Client: The target is an acylphosphatase from an unclassified Nesterenkonia: MSDSPPETSADQPSRDARLLRISGRVQGVTYRASAARQAQRIGVDGWVRNTPDGDVEALVSGEATAVEEFISWCWSGPRPARVDAVAEQIPSSQQLAELDVVRDPGENSAAPKFSVRR

The starting design is a 94-residue minibinder: MSMAEEAFKLLVEKLRKKSKLIKVLSSELVDKERETYKIVYSIPGRKEKYYIWVMKIGENMVEIRASTGYIMRFPSNIEKQVDIAVKALEEAAQ

Structure prediction before any mutation:
């Protein structure tokens, strides 16, 4: 086995989910509304919220390429934002269950389900 | 010293000195040209080994990537960002 970081894209499932943390000047700058708009455009499900310590947190799921595009956008944000760091984690089992609730099991919809949370 | 090397050295130092959950087993430069550093660690009570890579990305970006799936990228404020990474790595170790 190589000492390099694992090669991820080829060995990942076609669908993906990530818990994201965006740090910087990201609250009070329309970041959440812009993130919701981008989620609709790119095609990811999930939610975005402000954290009490001044960051933005997002839980996102969708096709792996769509999730990566959303993460890439997080570095830009809306024009007033300044992003200092972006972190990714594998979501917890509870967070994955939250994503299932966001999408109604009987719903046959291509449209993303993405919400702004408190 | 480059940003990646600085981040790597701080990360090793803070894990060794401040963490009760993570035991650093080795730390080394693994690719000089790409400025890539590797940390191997264990969690007491588990048999698995875990890995962290610290590397330069592009011109002015550092990535910390863990075998647990944690990834963090940042262009500056190395000590602050390393502190955040340590906290996240410890949360995953619990």

How does it sit?

Consultant: The structures and binding effects are all computed, not measured, and may be mistaken. The binder's fifth strand runs along a target strand, with Ile71 and Arg73 making backbone hydrogen bonds to target Glu88 and Val86. Binder Tyr70, Met72 and Phe74 cover target Ala85 and Ala87, while Met61, Arg73 and Pro75 lean against the target's helical Trp75. Binder Lys38, Trp53 and Met55 meet the target's N-terminal tail.

Client: What does I84M do, in the binder's second helix?

Consultant: Predicted affinity increases. Ile84 has no stable target contact, whereas the longer, flexible methionine grazes target Arg21, Ser23 and Asp55. Extra reach may help, though such light contact is a thin explanation. This variant becomes the incumbent, the best so far and the base for further swaps.

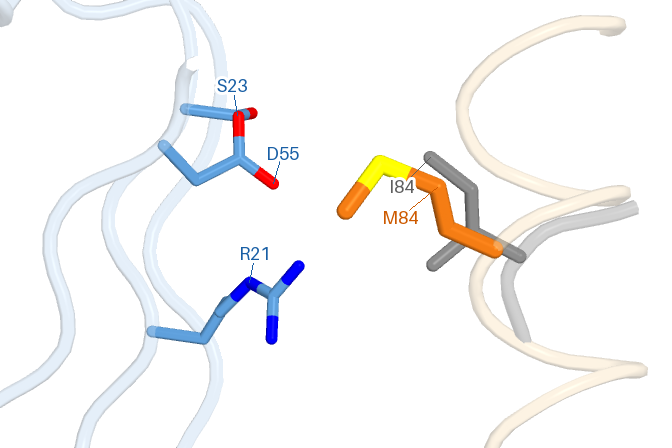
I84M near target Arg21, Ser23 and Asp55, with the old side chain gray, the new one orange and target residues blue. In every panel, a dashed line is a polar contact in that particular model; some don't hold up in repeat predictions, and the text doesn't count them.

Client: And M72L/K87E?

Consultant: The pair is predicted to strengthen binding, and both swaps are kept. On the fifth strand, Leu72 rests on target Ala87 as methionine did. On the second helix, Lys87 brushed target Asp53, while Glu87 has no lasting contact. The contacts don't explain the gain, and neither swap can be credited alone.

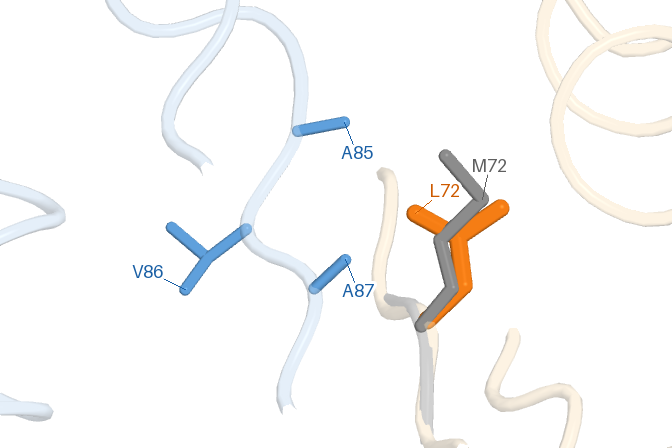
M72L beside target Ala85, Val86 and Ala87.

Client: What about P75T, in the loop after the fifth strand?

Consultant: It is predicted to stabilize the complex and joins the incumbent. Pro75 lay against target Trp75; Thr75 instead hydrogen-bonds to the backbone of target Asp84 through both its backbone and its side chain. Proline has neither an amide hydrogen nor a hydroxyl, so threonine plausibly extends the strand pairing. Elsewhere, binder Ser76 bonds to target Asp84, and binder Lys80 forms a salt bridge with target Asp55. Binder Arg73 regains contact with target Trp75 but loses a salt bridge to Glu88, and binder Glu28 no longer sits near the like-charged target Asp3.

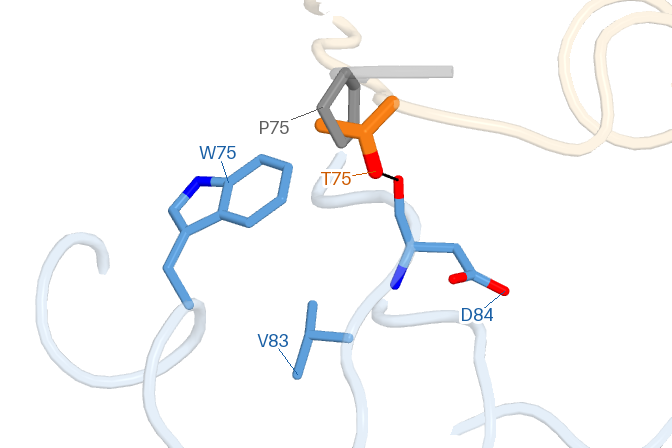
P75T with target Trp75, Val83 and Asp84.

Client: How does W53Q/M84Q fare?

Consultant: Predicted affinity is essentially unchanged, so the incumbent stays. Third-strand Trp53 bonded to the backbone of target Asp3 and lay along Ser4, Pro5 and Pro6. Gln53 does neither, and binder Lys38 and Met55 also release the tail. Gln84 trades methionine's contact with target Arg21 for a hydrogen bond to Asp55. Either that compensates, or the tail contributes little.

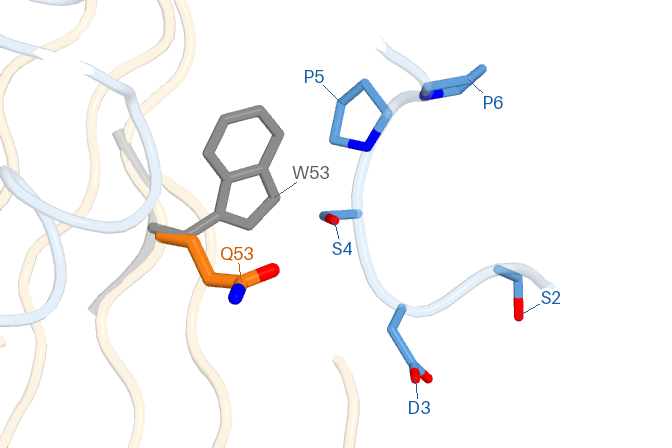
W53Q beside the target's Ser2 through Pro6.

Client: What happens with I71R?

Consultant: It ranks level with the incumbent and is not adopted. Arg71 keeps the backbone bond to target Glu88 and replaces isoleucine's packing there with a salt bridge. A charge pair must compete with water, which may leave little net benefit.

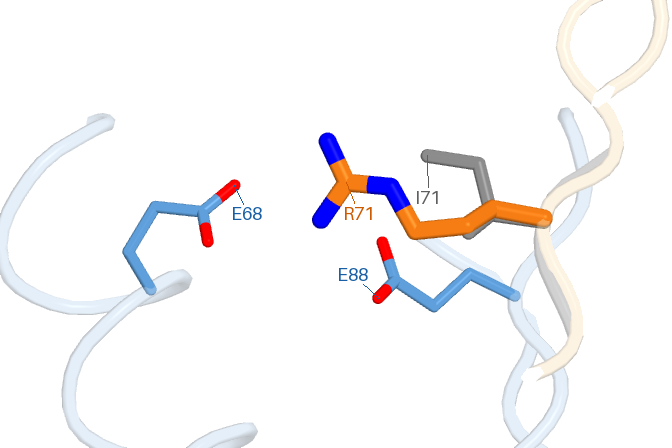
I71R with target Glu68 and Glu88.

Client: And L72I/N77G?

Consultant: These swaps are predicted to be tolerated, without a gain, and neither is kept. Ile72 touches target Ala85 as well as Ala87. In the loop, Gly77 gives up asparagine's hydrogen bond to target Asp84, and binder Arg73 slips off target Trp75. The effects could be small or could cancel.

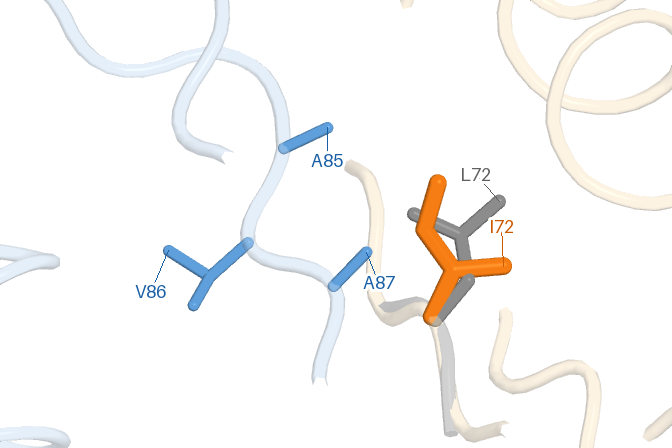
L72I against target Ala85, Val86 and Ala87.

Client: What does N77V do?

Consultant: Predicted binding hardly moves, and the incumbent stands. Valine's side chain cannot make Asn77's hydrogen bond to target Asp84 and only skims that residue. Together with the glycine variant, this suggests the bond is dispensable.

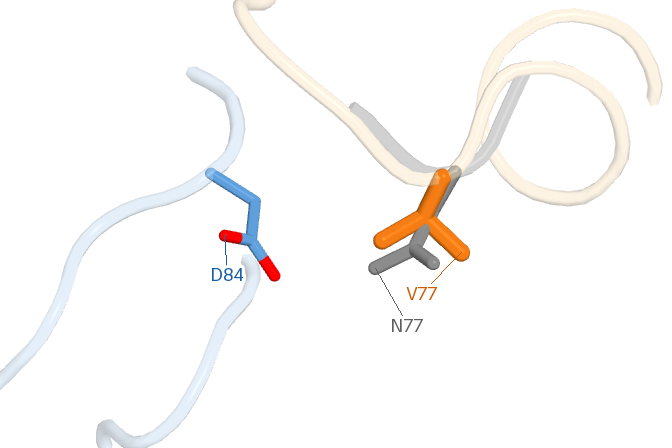
N77V next to target Asp84.

Client: How about T68A/F74L?

Consultant: It ranks neither higher nor lower and is set aside. Binder loop position 68 grazes target Ile90 with either residue. Phe74 sat against target Ala85, while the smaller Leu74 lightly touches Trp75, Asp84 and Ala85. An aromatic ring seems optional here.

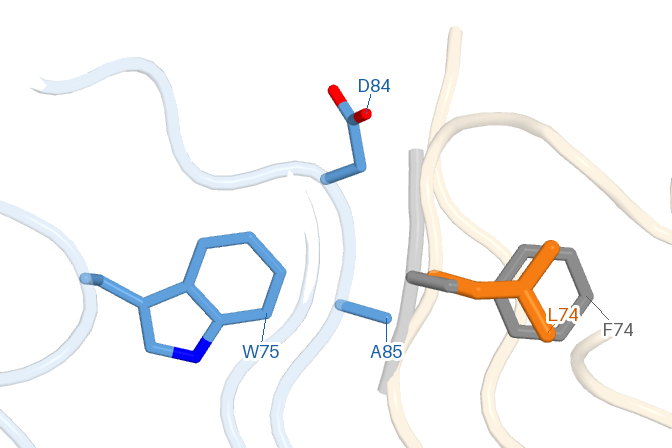
F74L near target Trp75, Asp84 and Ala85.

Client: And R73K?

Consultant: The swap is predicted to be neutral, so arginine stays. Lys73 preserves both the contact with target Trp75 and the backbone bond to Val86. Either long side chain can presumably lay its hydrocarbon stem on the ring.

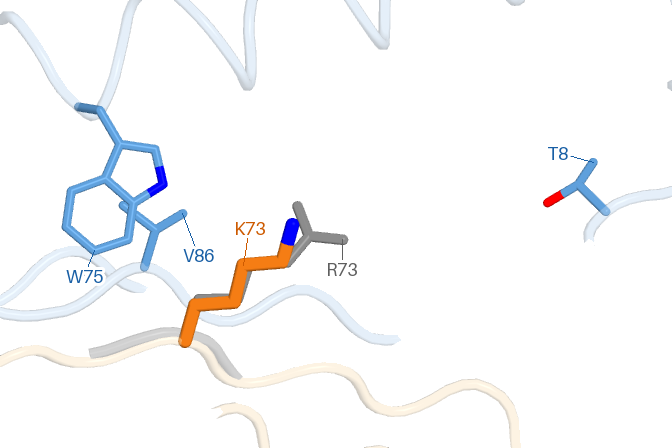
R73K with target Thr8, Trp75 and Val86.

Client: What comes of Y51F, on the third strand?

Consultant: There is no clear change in predicted affinity, and tyrosine is retained. Removing the hydroxyl ends the contact with target Met1, and binder Trp53 loses its bond to the backbone of target Asp3. These tail contacts appear to matter little.

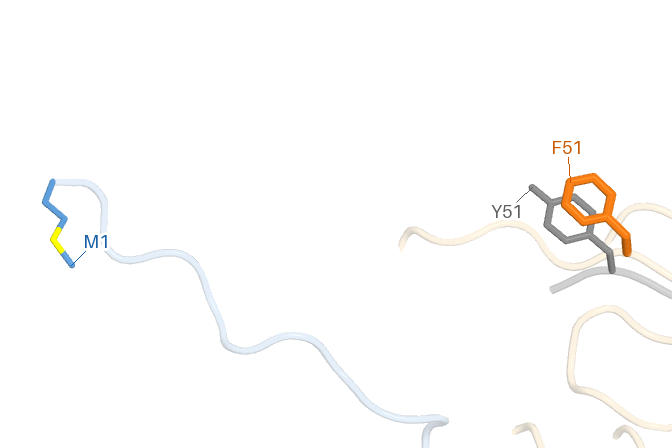
Y51F beside target Met1.

Client: What about M84E?

Consultant: It is predicted to be tolerated but doesn't displace the incumbent. Glu84 lies against target Arg21, as methionine did, and adds a salt bridge, while binder Gln81 also bonds to that arginine. However, the new carboxylate is close to target Asp53 and Asp55, binder Lys80 nears target Arg21, and binder Ser76 loses its bond to target Asp84. Attraction and repulsion probably offset each other on this patch of mixed charge.

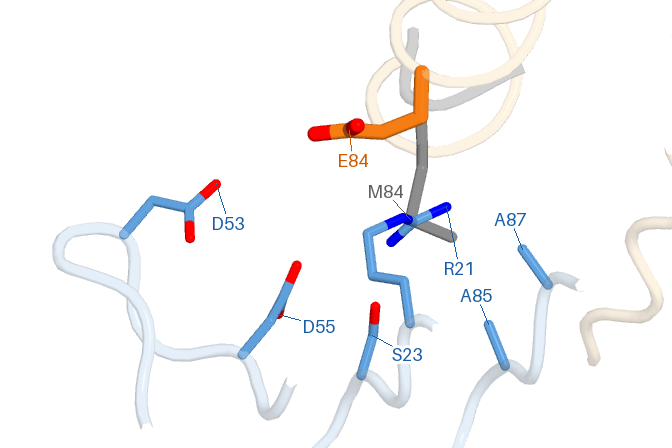
M84E among target Arg21, Ser23, Asp53 and Asp55.

Client: And Q81E, on the same helix?

Consultant: The complex is predicted to be about as stable as before, so glutamine remains. Glu81 still rests on target Ala85 but lacks Gln81's hydrogen bond to target Ser23, which suggests that bond is not essential.

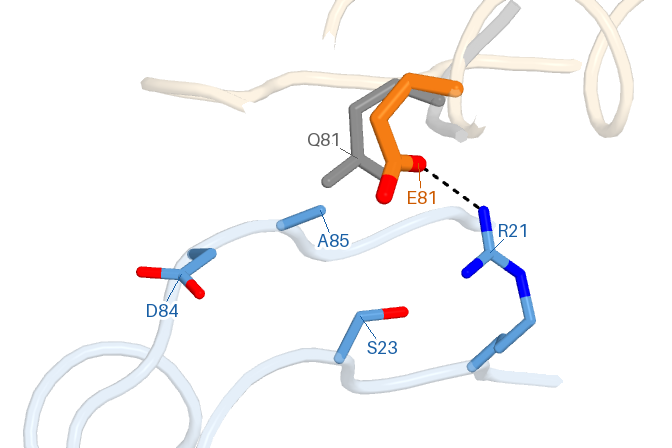
Q81E with target Arg21, Ser23, Asp84 and Ala85.

Client: How does L72A do?

Consultant: It ranks alongside the incumbent, which is kept. Even alanine's methyl group reaches target Ala87, as leucine did, so the position seems to need little bulk.

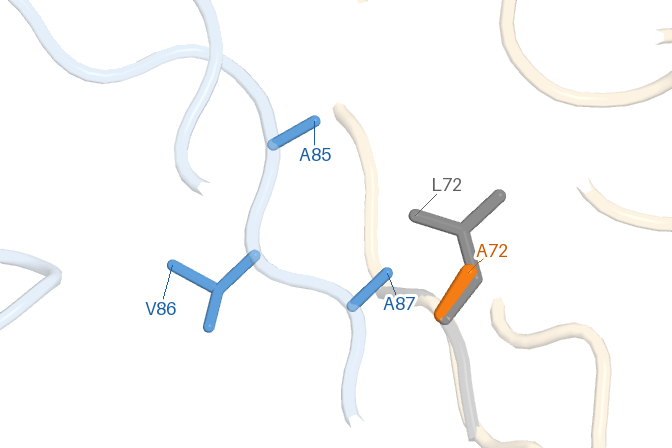
L72A facing target Ala85, Val86 and Ala87.

Client: And L72W/K80E?

Consultant: Predicted affinity decreases sharply, and the pair is dropped. Where Leu72 met target Ala87, Trp72 spreads over Arg21, Ala85, Val86 and Ala87. On the second helix, Glu80 loses lysine's salt bridge to target Asp55 and finds no other partner. The large ring may crowd the paired strands, the reversed charge may be unwelcome near that aspartate, or both. Neither swap appears alone, so the blame cannot be assigned.

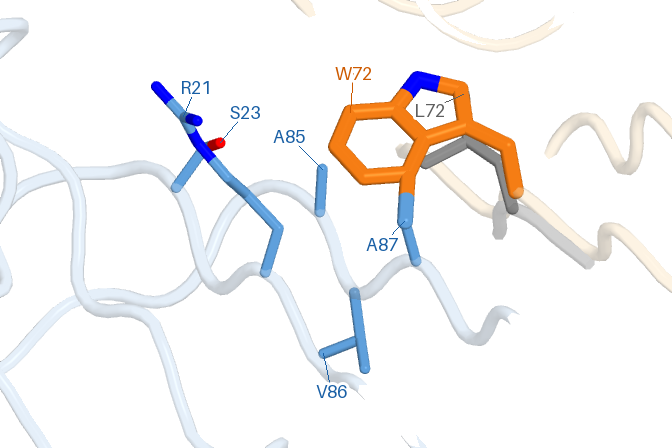
L72W with target Arg21, Ser23 and Ala85 through Ala87.

Client: What does R73Y/Q81K give?

Consultant: It is predicted to weaken binding, so the incumbent holds. Tyr73 keeps arginine's contacts with target Trp75 and Val86. Lys81 stays on target Ala85 and exchanges the Ser23 hydrogen bond for packing and a salt bridge with Asp84. Binder Lys38 and Trp53 lose their polar links to the tail, but those also vanish in W53Q/M84Q without penalty. The contacts leave this decline unexplained.

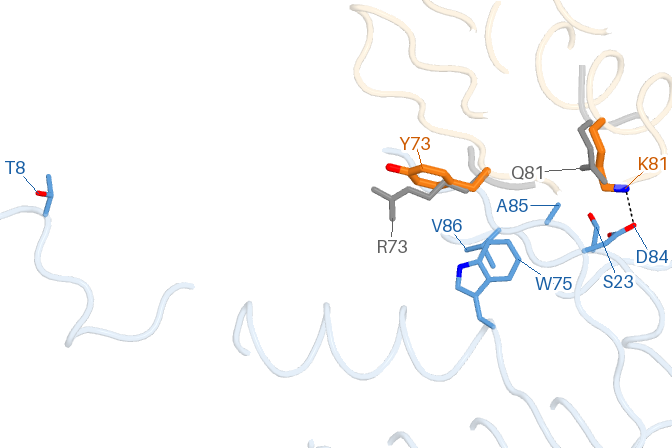
R73Y/Q81K near target Ser23, Trp75, Asp84, Ala85 and Val86.

Client: And W53Y?

Consultant: Predicted affinity stays about level, and the swap is not taken up. Tyr53 loses tryptophan's hold on target Asp3 through Pro6, and binder Lys38 and Met55 disengage too. With no second swap to compensate, this is better evidence that the tail adds little.

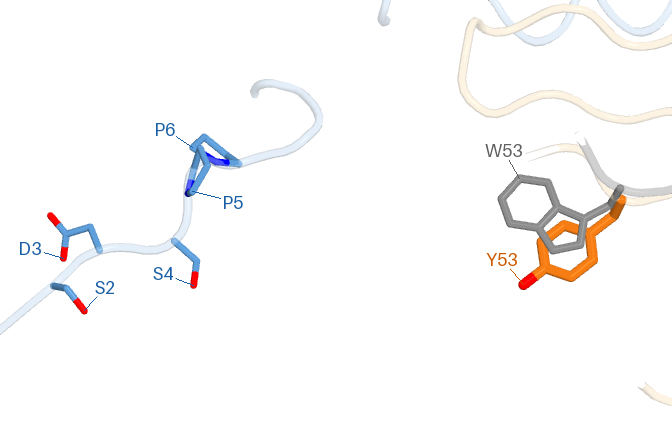
W53Y alongside the target's Ser2 through Pro6.

Client: Which design comes out best overall?

Consultant: The one carrying M72L/P75T/I84M/K87E, which ranks far higher than the start and has a confidently predicted interface: MSMAEEAFKLLVEKLRKKSKLIKVLSSELVDKERETYKIVYSIPGRKEKYYIWVMKIGENMVEIRASTGYILRFTSNIEKQVDMAVEALEEAAQ

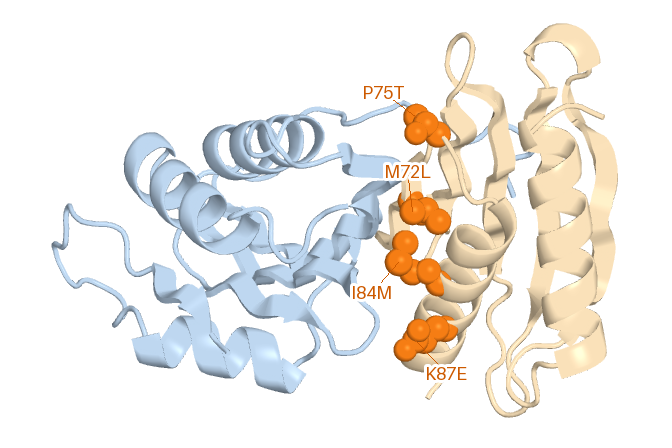
The final complex, with the target pale blue, the binder pale orange and side chains that differ from the start as orange spheres.

Client: So what does this target want from a binder?

Consultant: The predictions favor a strand paired with the backbone of target Glu88, Val86 and Asp84, through binder positions 71, 73 and 75. Position 71 accepts isoleucine or arginine, and 73 suits a long arginine or lysine against target Trp75. At 75, threonine is preferred to proline, probably because it can donate hydrogen bonds.

Over target Ala85 and Ala87, they favor nonpolar side chains: leucine, isoleucine or alanine at binder position 72, and phenylalanine or leucine at 74. On the binder's helix, position 84 does better with methionine than isoleucine, and glutamine and glutamate also appear acceptable, suggesting that reach toward target Arg21 and Asp55 counts. Binder Lys80, paired with that aspartate, is prudent to keep.

The combinations to avoid are L72W/K80E above all, and also R73Y/Q81K, though no single swap is shown to be responsible. Added salt bridges bring no clear predicted benefit by themselves, and contacts with the target's N-terminal tail look expendable.